# Minibinder variants against a Synechococcaceae DUF4157 domain-containing protein

Target sequence: MRFSRSIRFAVLLAALLGFGLQASPARAERLKSIALLAGLLRRAGTETLVARDCPKQLMGAFVFARNAVVLCANNLKDDPERVWETLAHESAHVMQHCRRQPIFERDRLGLDFLLASHQSPELFKAVAQYHPSQHRTEIEARIVQGLPAEEVMNLFRRSCADRLL

Starting minibinder: DDDDVANTPIYQLFGGEVTEDILQLLFFVVQRANEIADMDISKEEKRKLFEELRPRVEILKEAGVHMDFSDGGNTEDDQEMVTFLAN

A model of the two together, with the target as the first chain:
């Protein structure tokens, strides 16, 4: 039996359209994580600002007095992994803002720091550039940015529960 | 095309753009620090210029500004700049 030209064309067209419209699985998964965390931040009352003209070297910032996260799009580019890492890092500062105290108990911080710094030593090397009074604050953010996305979001929900009503 | 990147779908997930005075001060301070790091002058001369910025860095610290930099600087001059801004 012969298939009609319309059937063969439709199958080929459907395959081309499906292939051409899908992002890679890894990119799609990370974009979903970014969207979920961004939504949690906004529900918690945190401003999430995008800048097009950040100076060189600056990837993002958190402004404690304003409860605002800044993402430097011109420096982060179209890289979902870098955007996720920066957003998760800044979300840790939002958690510190919500709690008015550190995220991790001091005993747990030591263990979590040892594990995270063993896996990603370069990430924690730069903490020494900060004033010692900021070391715990920056260590926590670097631990959080390395957690699985679902753990980051669960930690955020617990830390900012009163703001997520 | 840095402006074009901000219009990509990934950044459309966020709620607004930077327009505030404290963020303008942040950008000015970091931009000036990069200019100093890039100057063809001695490290001692750079340190003197960095110290002229310190009052503005203290304003940012009092506002609770936490800066996130790339890998802490790729060159020795960039690393010293980041240390100055973060310390």
């Amino acid at each position: 039996m012969r298939f009609s030209r319309s059937i063969r064309f439709a199958v080929l067209l459907a395959a081309l359209l499906g292939f051409g419209l899908q992002a890679s699985p890894a990119r799609a998964e990370r974009l979903k994580s970014i969207a979920l965390l961004a939504g949690l931040l906004r529900r918690a009352g945190t401003e999430t600002l995008v800048a097009r003209d950040c100076p060189k070297q600056l990837m993002g910032a958190f402004v404690f007095a304003r409860n605002a996260v800044v993402l430097c799009a011109n420096n982060l580019k179209d890289d979902p992994e870098r955007v996720w890492e920066t957003l998760a890092h800044e979300s840790a500062h939002v958690m510190q803002h919500c709690r008015r105290q550190p995220i991790f108990e001091r005993d747990r911080l030591g263990l979590d720091f040892l594990l995270a710094s063993h896996q990603s030593p370069e990430l924690f090397k730069a903490v020494a550039q900060y004033h010692p009074s900021q070391h715990r604050t920056e260590i926590e953010a670097r631990i959080v940015q390395g957690l699985p996305a679902e753990e980051v979001m669960n930690l955020f929900r617990r830390s900012c529960a009163d703001r997520l009503l | 095309d840095d402006d074009d990147v901000a219009n990509t779908p990934i950044y459309q997930l966020f709620g607004g753009e930077v327009t505030e005075d404290i963020l303008q001060l942040l950008f000015f301070v970091v931009q000036r620090a990069n200019e100093i790091a890039d100057m063809d002058i001695s490290k001692e001369e750079k340190r003197k210029l960095f110290e002229e910025l310190r009052p503005r860095v203290e304003i940012l610290k009092e506002a609770g500004v936490h800066m996130d930099f790339s890998d802490g600087g790729n060159t020795e001059d960039d690393q010293e700049m980041v240390t100055f801004l973060a310390n």

All structures and mutation effects were computed, and none was measured in the laboratory.

Trial 1. G16A+Q31H left computed binding about level, so the starting design remained the parent sequence. Binder loop residue 16 kept its backbone hydrogen bond to target Val50 but lost that to Thr48. In helix 2, the new His31 rested against target Pro55, which glutamine had only grazed.

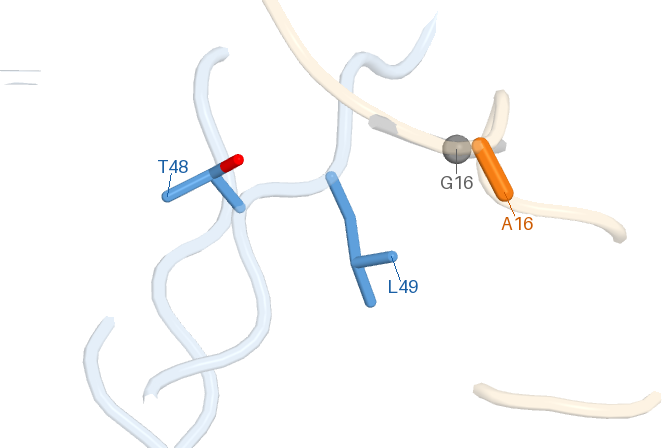
G16A beside target Thr48 and Leu49, with the old side chain gray, the new one orange and target residues blue. In every panel, a dashed line is a polar contact in that particular model; a bond that most other predictions lack is treated as absent in the text.

Trial 2. D2Y+T83L was predicted to be tolerated, without benefit, and was not kept. Binder position 2 made no lasting contact either way. Leu83 in helix 4 reached target Gln129 and Tyr130, but the binder's backbone lost hydrogen bonds to both, possibly cancelling the gain.

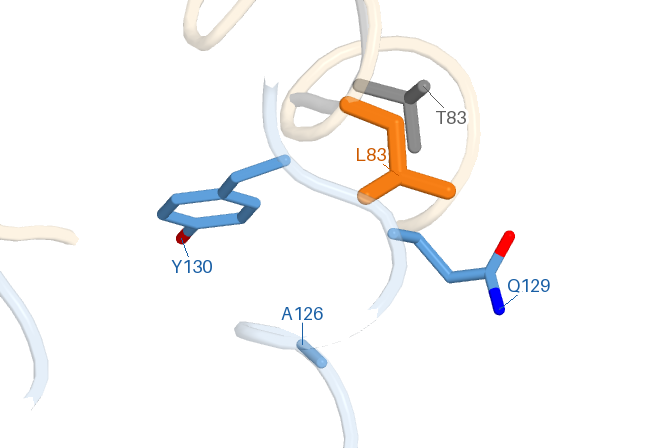
T83L with target Ala126, Gln129 and Tyr130.

Trial 3. V18I+V30F underperformed by a wide margin in silico. Ile18 in a binder loop added contact with target Leu49, and Phe30 in helix 2 with target Leu58. However, binder Phe69 came away from target Gln57 and Leu58. The new ring may have crowded it out, although neither mutation was tested alone.

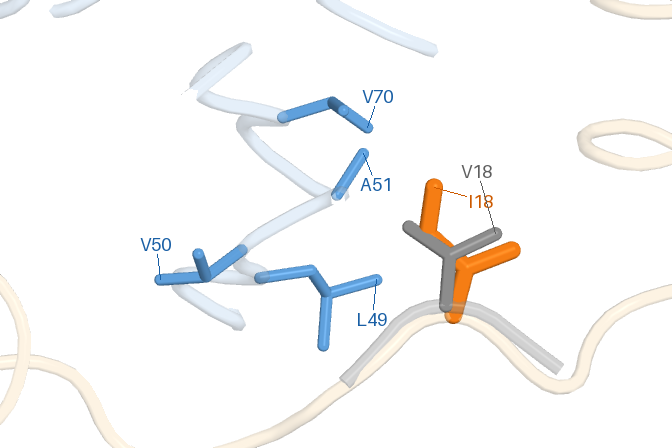
V18I with target Leu49, Val50, Ala51 and Val70.

Trial 4. E17D scored on a par with the parent sequence and was set aside. Shortening this loop side chain removed its salt bridge to target Arg52, suggesting that the pairing contributed little.

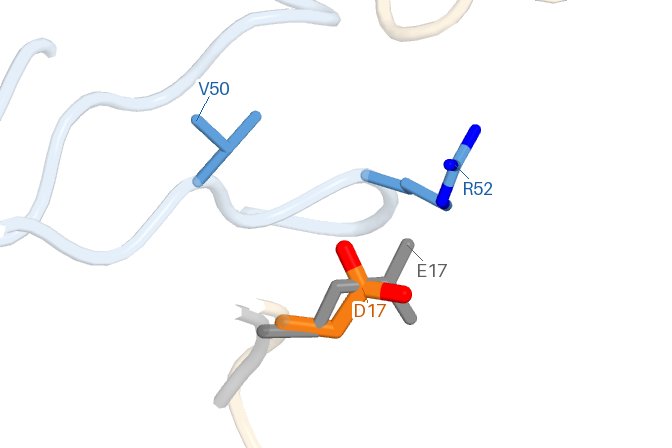
E17D near target Val50 and Arg52.

Trial 5. With G15L+G64M, computed binding went down. Binder Leu15 touched target Arg5 but gave up the glycine's backbone hydrogen bonds to target Thr48. Binder Met64 retained backbone pairing with target Phe64 and also leaned against it. Either loop may need glycine's conformational freedom.

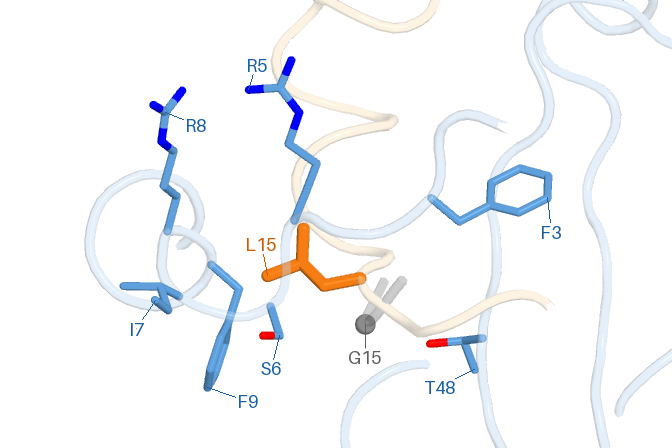
G15L with target residues including Phe3, Arg5, Phe9 and Thr48.

Trial 6. V82A was inferior by the score. Valine in helix 4 had lain against target Gln129, which alanine hardly reached, and binder Gln79 lost its backbone hydrogen bond there. New hydrogen bonds from binder Asn87 apparently did not compensate.

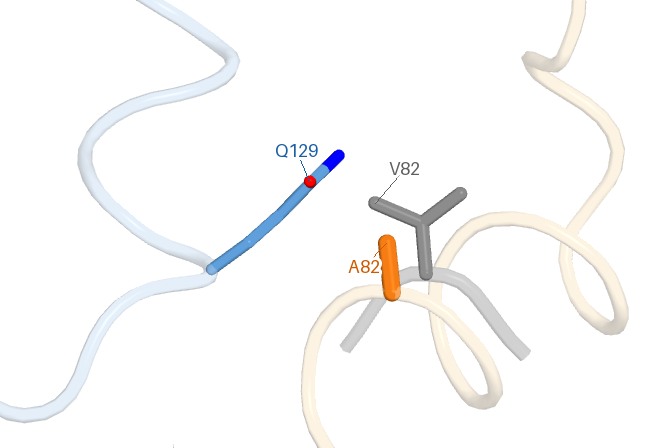
V82A opposite target Gln129.

Trial 7. F27Y+D68E was predicted to be damaging. Tyr27 in helix 2 lacked phenylalanine's contacts with target Ala51 and Leu58. Glu68 in the binder's strand hydrogen-bonded to target His89, but its charge now lay near target Glu138 as well as Glu90. Lost packing, repulsion or both could have been responsible.

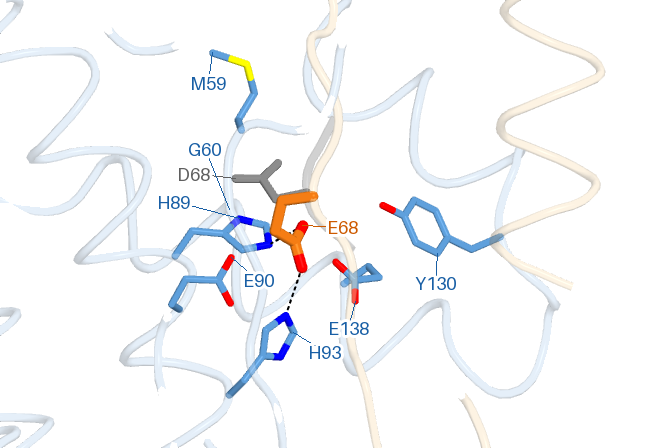
D68E among target His89, Glu90, His93 and Glu138.

Trial 8. A86N outperformed the parent sequence in silico and was carried forward. Like alanine, this helix 4 asparagine contacted target Tyr130 and paired with the His131 backbone. Binder Asn87 gained a hydrogen bond to the backbone of target Gln129, and distant binder Asp4 a salt bridge to target Arg52. The benefit may have been indirect, since the mutated residue's contacts did not explain it.

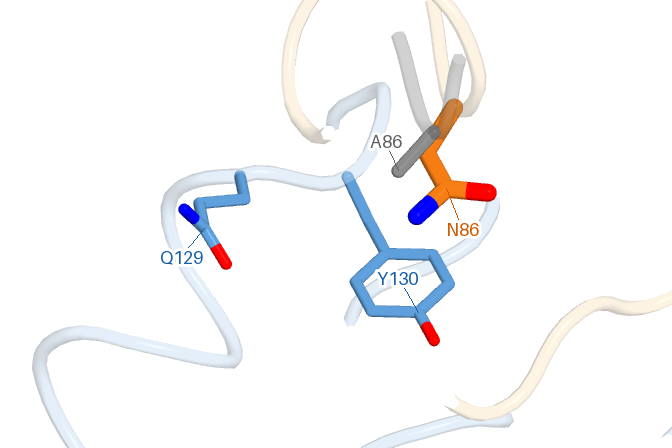
A86N beside target Gln129 and Tyr130.

Trial 9. V5Y made no appreciable difference to the score and was dropped. Valine in this loop had touched target Ala73, Lys77 and Asp78, whereas tyrosine kept only Ala73, so the other contacts seemed dispensable.

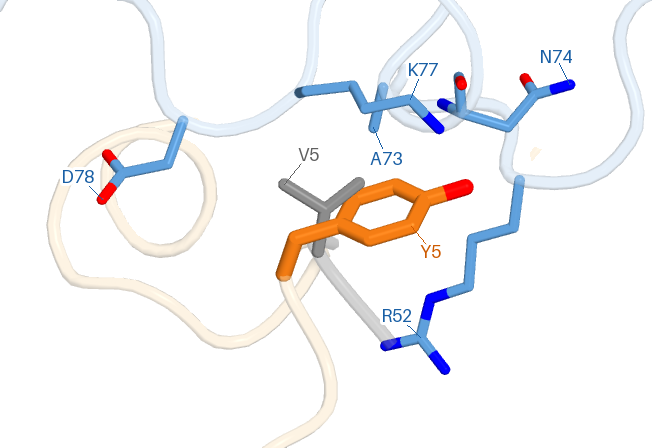
V5Y with target Arg52, Ala73, Asn74, Lys77 and Asp78.

Trial 10. L23F+F27R was superior by the score, and both helix 2 mutations joined A86N in the parent sequence. Binder Phe23 extended leucine's contact with target Val70 to Ala51 and Cys54. Binder Arg27 relinquished target Ala51, Cys54 and Leu58 but formed a salt bridge with Asp53. The pair plausibly divided the work, with one covering nonpolar surface and the other matching a charge, though their effects were not separated.

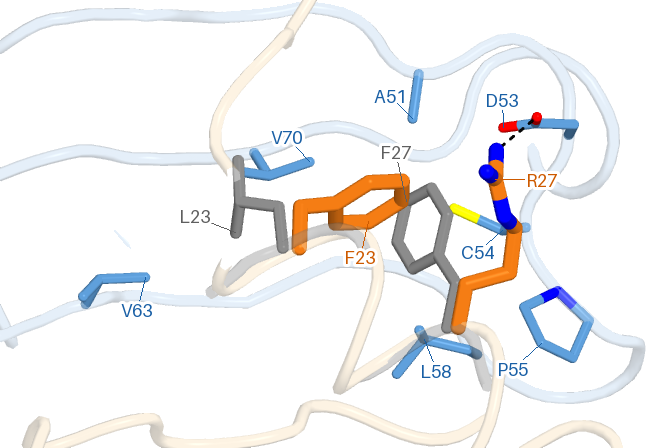
F27R and L23F with target Ala51, Asp53, Cys54, Pro55 and Val70.

Trial 11. L13P was neutral in silico and was not adopted. Leucine in helix 1 had contacted target Ile34 and Ala35, with a backbone hydrogen bond to Arg42. Proline held none of these, and the binder shifted on the target. New contacts, including binder Phe23 with target Leu49 and Arg66, may have offset the losses.

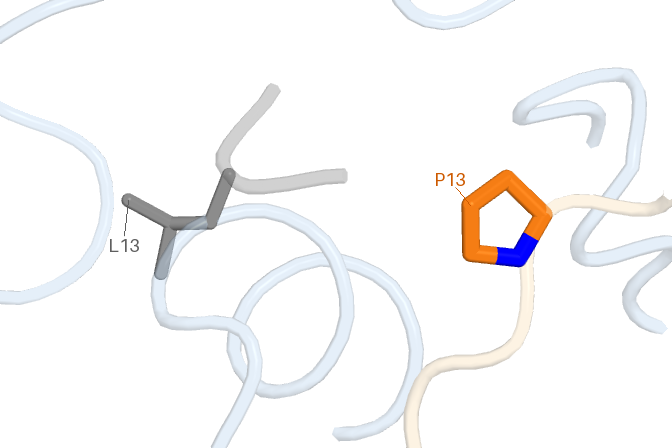
L13P, with the old binder laid onto the new pose and no target residue close enough to draw.

Trial 12. After T8Y+H66S, computed binding was essentially unchanged, and the parent sequence stood. Binder loop residue Tyr8 settled against target Lys77 and Asp78. In the binder's strand, Ser66 preserved backbone pairing with target Phe62 and traded contact with Phe64 for hydrogen bonds to His93 and Glu138.

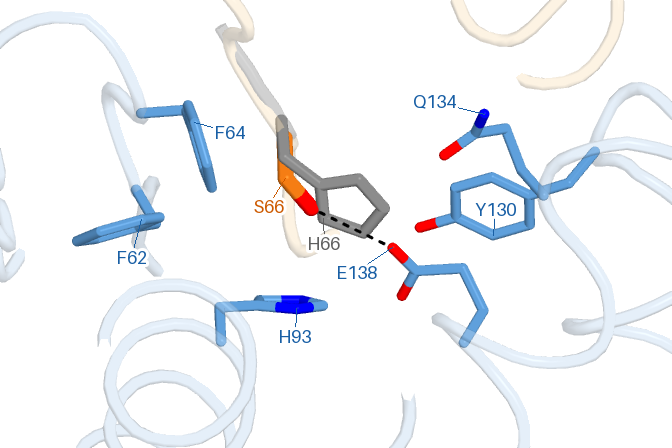
H66S with target Phe62, Phe64, His93 and Glu138.

Trial 13. G16W underperformed in silico. Tryptophan lay against target Val50 and Arg52, but backbone pairing with Val50 passed to its binder neighbors, and binder Phe14 lost target Ile34 and Val83. Since alanine had been tolerated in trial 1, the likely problem was bulk that rearranged the loop.

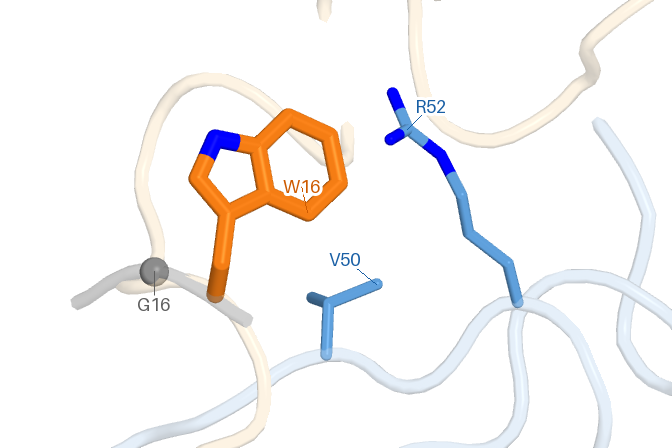
G16W beside target Val50 and Arg52.

Trial 14. V5L+F69L sent computed binding down. Binder Leu5 kept target Lys77 but lost Ala73 and Asp78, while Leu69 in the binder's strand kept target Leu58 but lost Gln57. The earlier tolerance of V5Y pointed toward the missing ring at position 69 without establishing it as the cause.

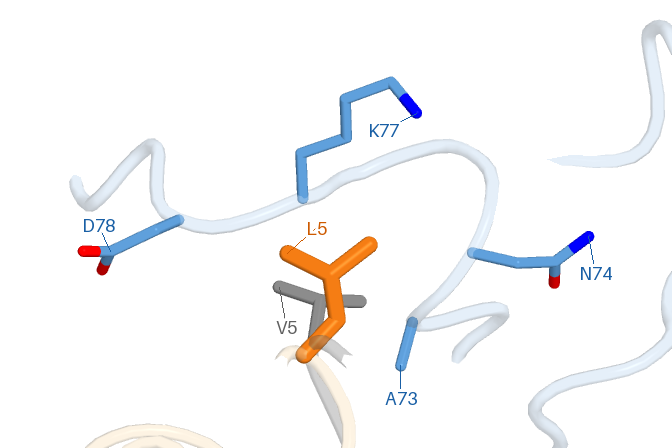
V5L with target Ala73, Asn74, Lys77 and Asp78.

Trial 15. Y11R+F23Y was predicted to be tolerated but brought no advantage. Arg11 in helix 1 abandoned tyrosine's contacts with target Val50, Ala73, Lys77 and Val83 and approached the like-charged Arg52. Binder Tyr23 retained the ring's packing and added hydrogen bonds to target Asp53 and the Cys54 backbone, perhaps balancing that loss.

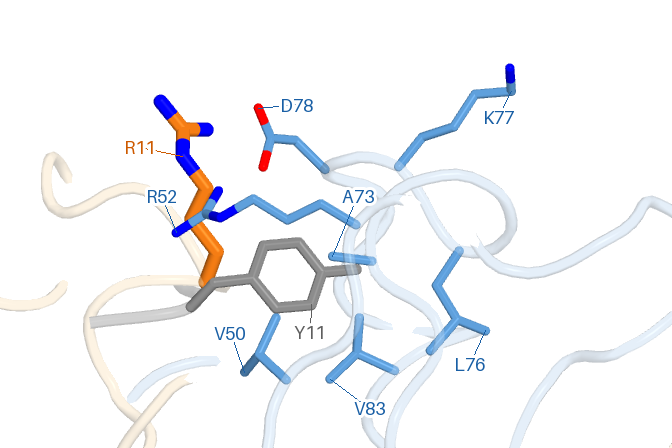
Y11R with target Val50, Arg52, Ala73, Lys77 and Val83.

The best design was L23F+F27R+A86N, which far outperformed the starting sequence in silico and had a confidently predicted interface.

Final sequence: DDDDVANTPIYQLFGGEVTEDIFQLLRFVVQRANEIADMDISKEEKRKLFEELRPRVEILKEAGVHMDFSDGGNTEDDQEMVTFLNN

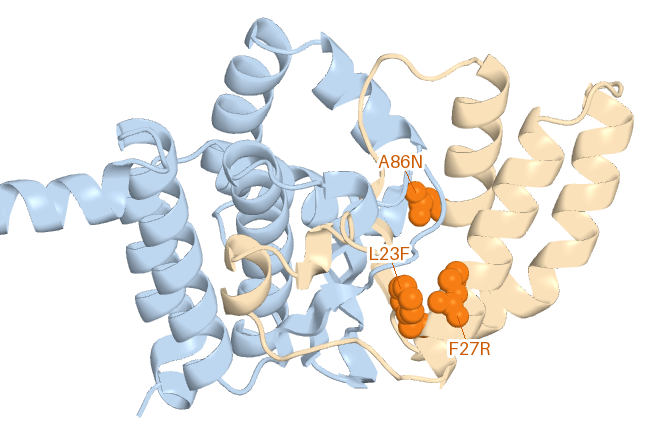
The final complex, with the target pale blue, the binder pale orange and the side chains of L23F+F27R+A86N as orange spheres.

The predictions favored a binder that combined nonpolar packing with backbone pairing along the target's strands. Binder Ile10 and Phe14, neither of which was varied, covered the hydrophobic surface around target Ile34 and Val83. The binder loop at 15–18 paired with target Thr48 and Val50, and binder residues 63–70 ran along target residues 57–65.

The preferred helix 2 had an aromatic ring at 23, facing target Ala51, Cys54 and Val70, together with arginine at 27 opposite target Asp53. Helix 4 scored best with valine at 82 and asparagine at 86, against target Gln129 and Tyr130.

The predictions argued against a bulky residue at binder position 16 and against trimming Val82. Less certainly, because these positions were mutated in pairs, they favored keeping glycine at 15 and 64, valine at 18 and 30, phenylalanine at 69, and the shorter aspartate at 68 near the target's acidic Glu90 and Glu138.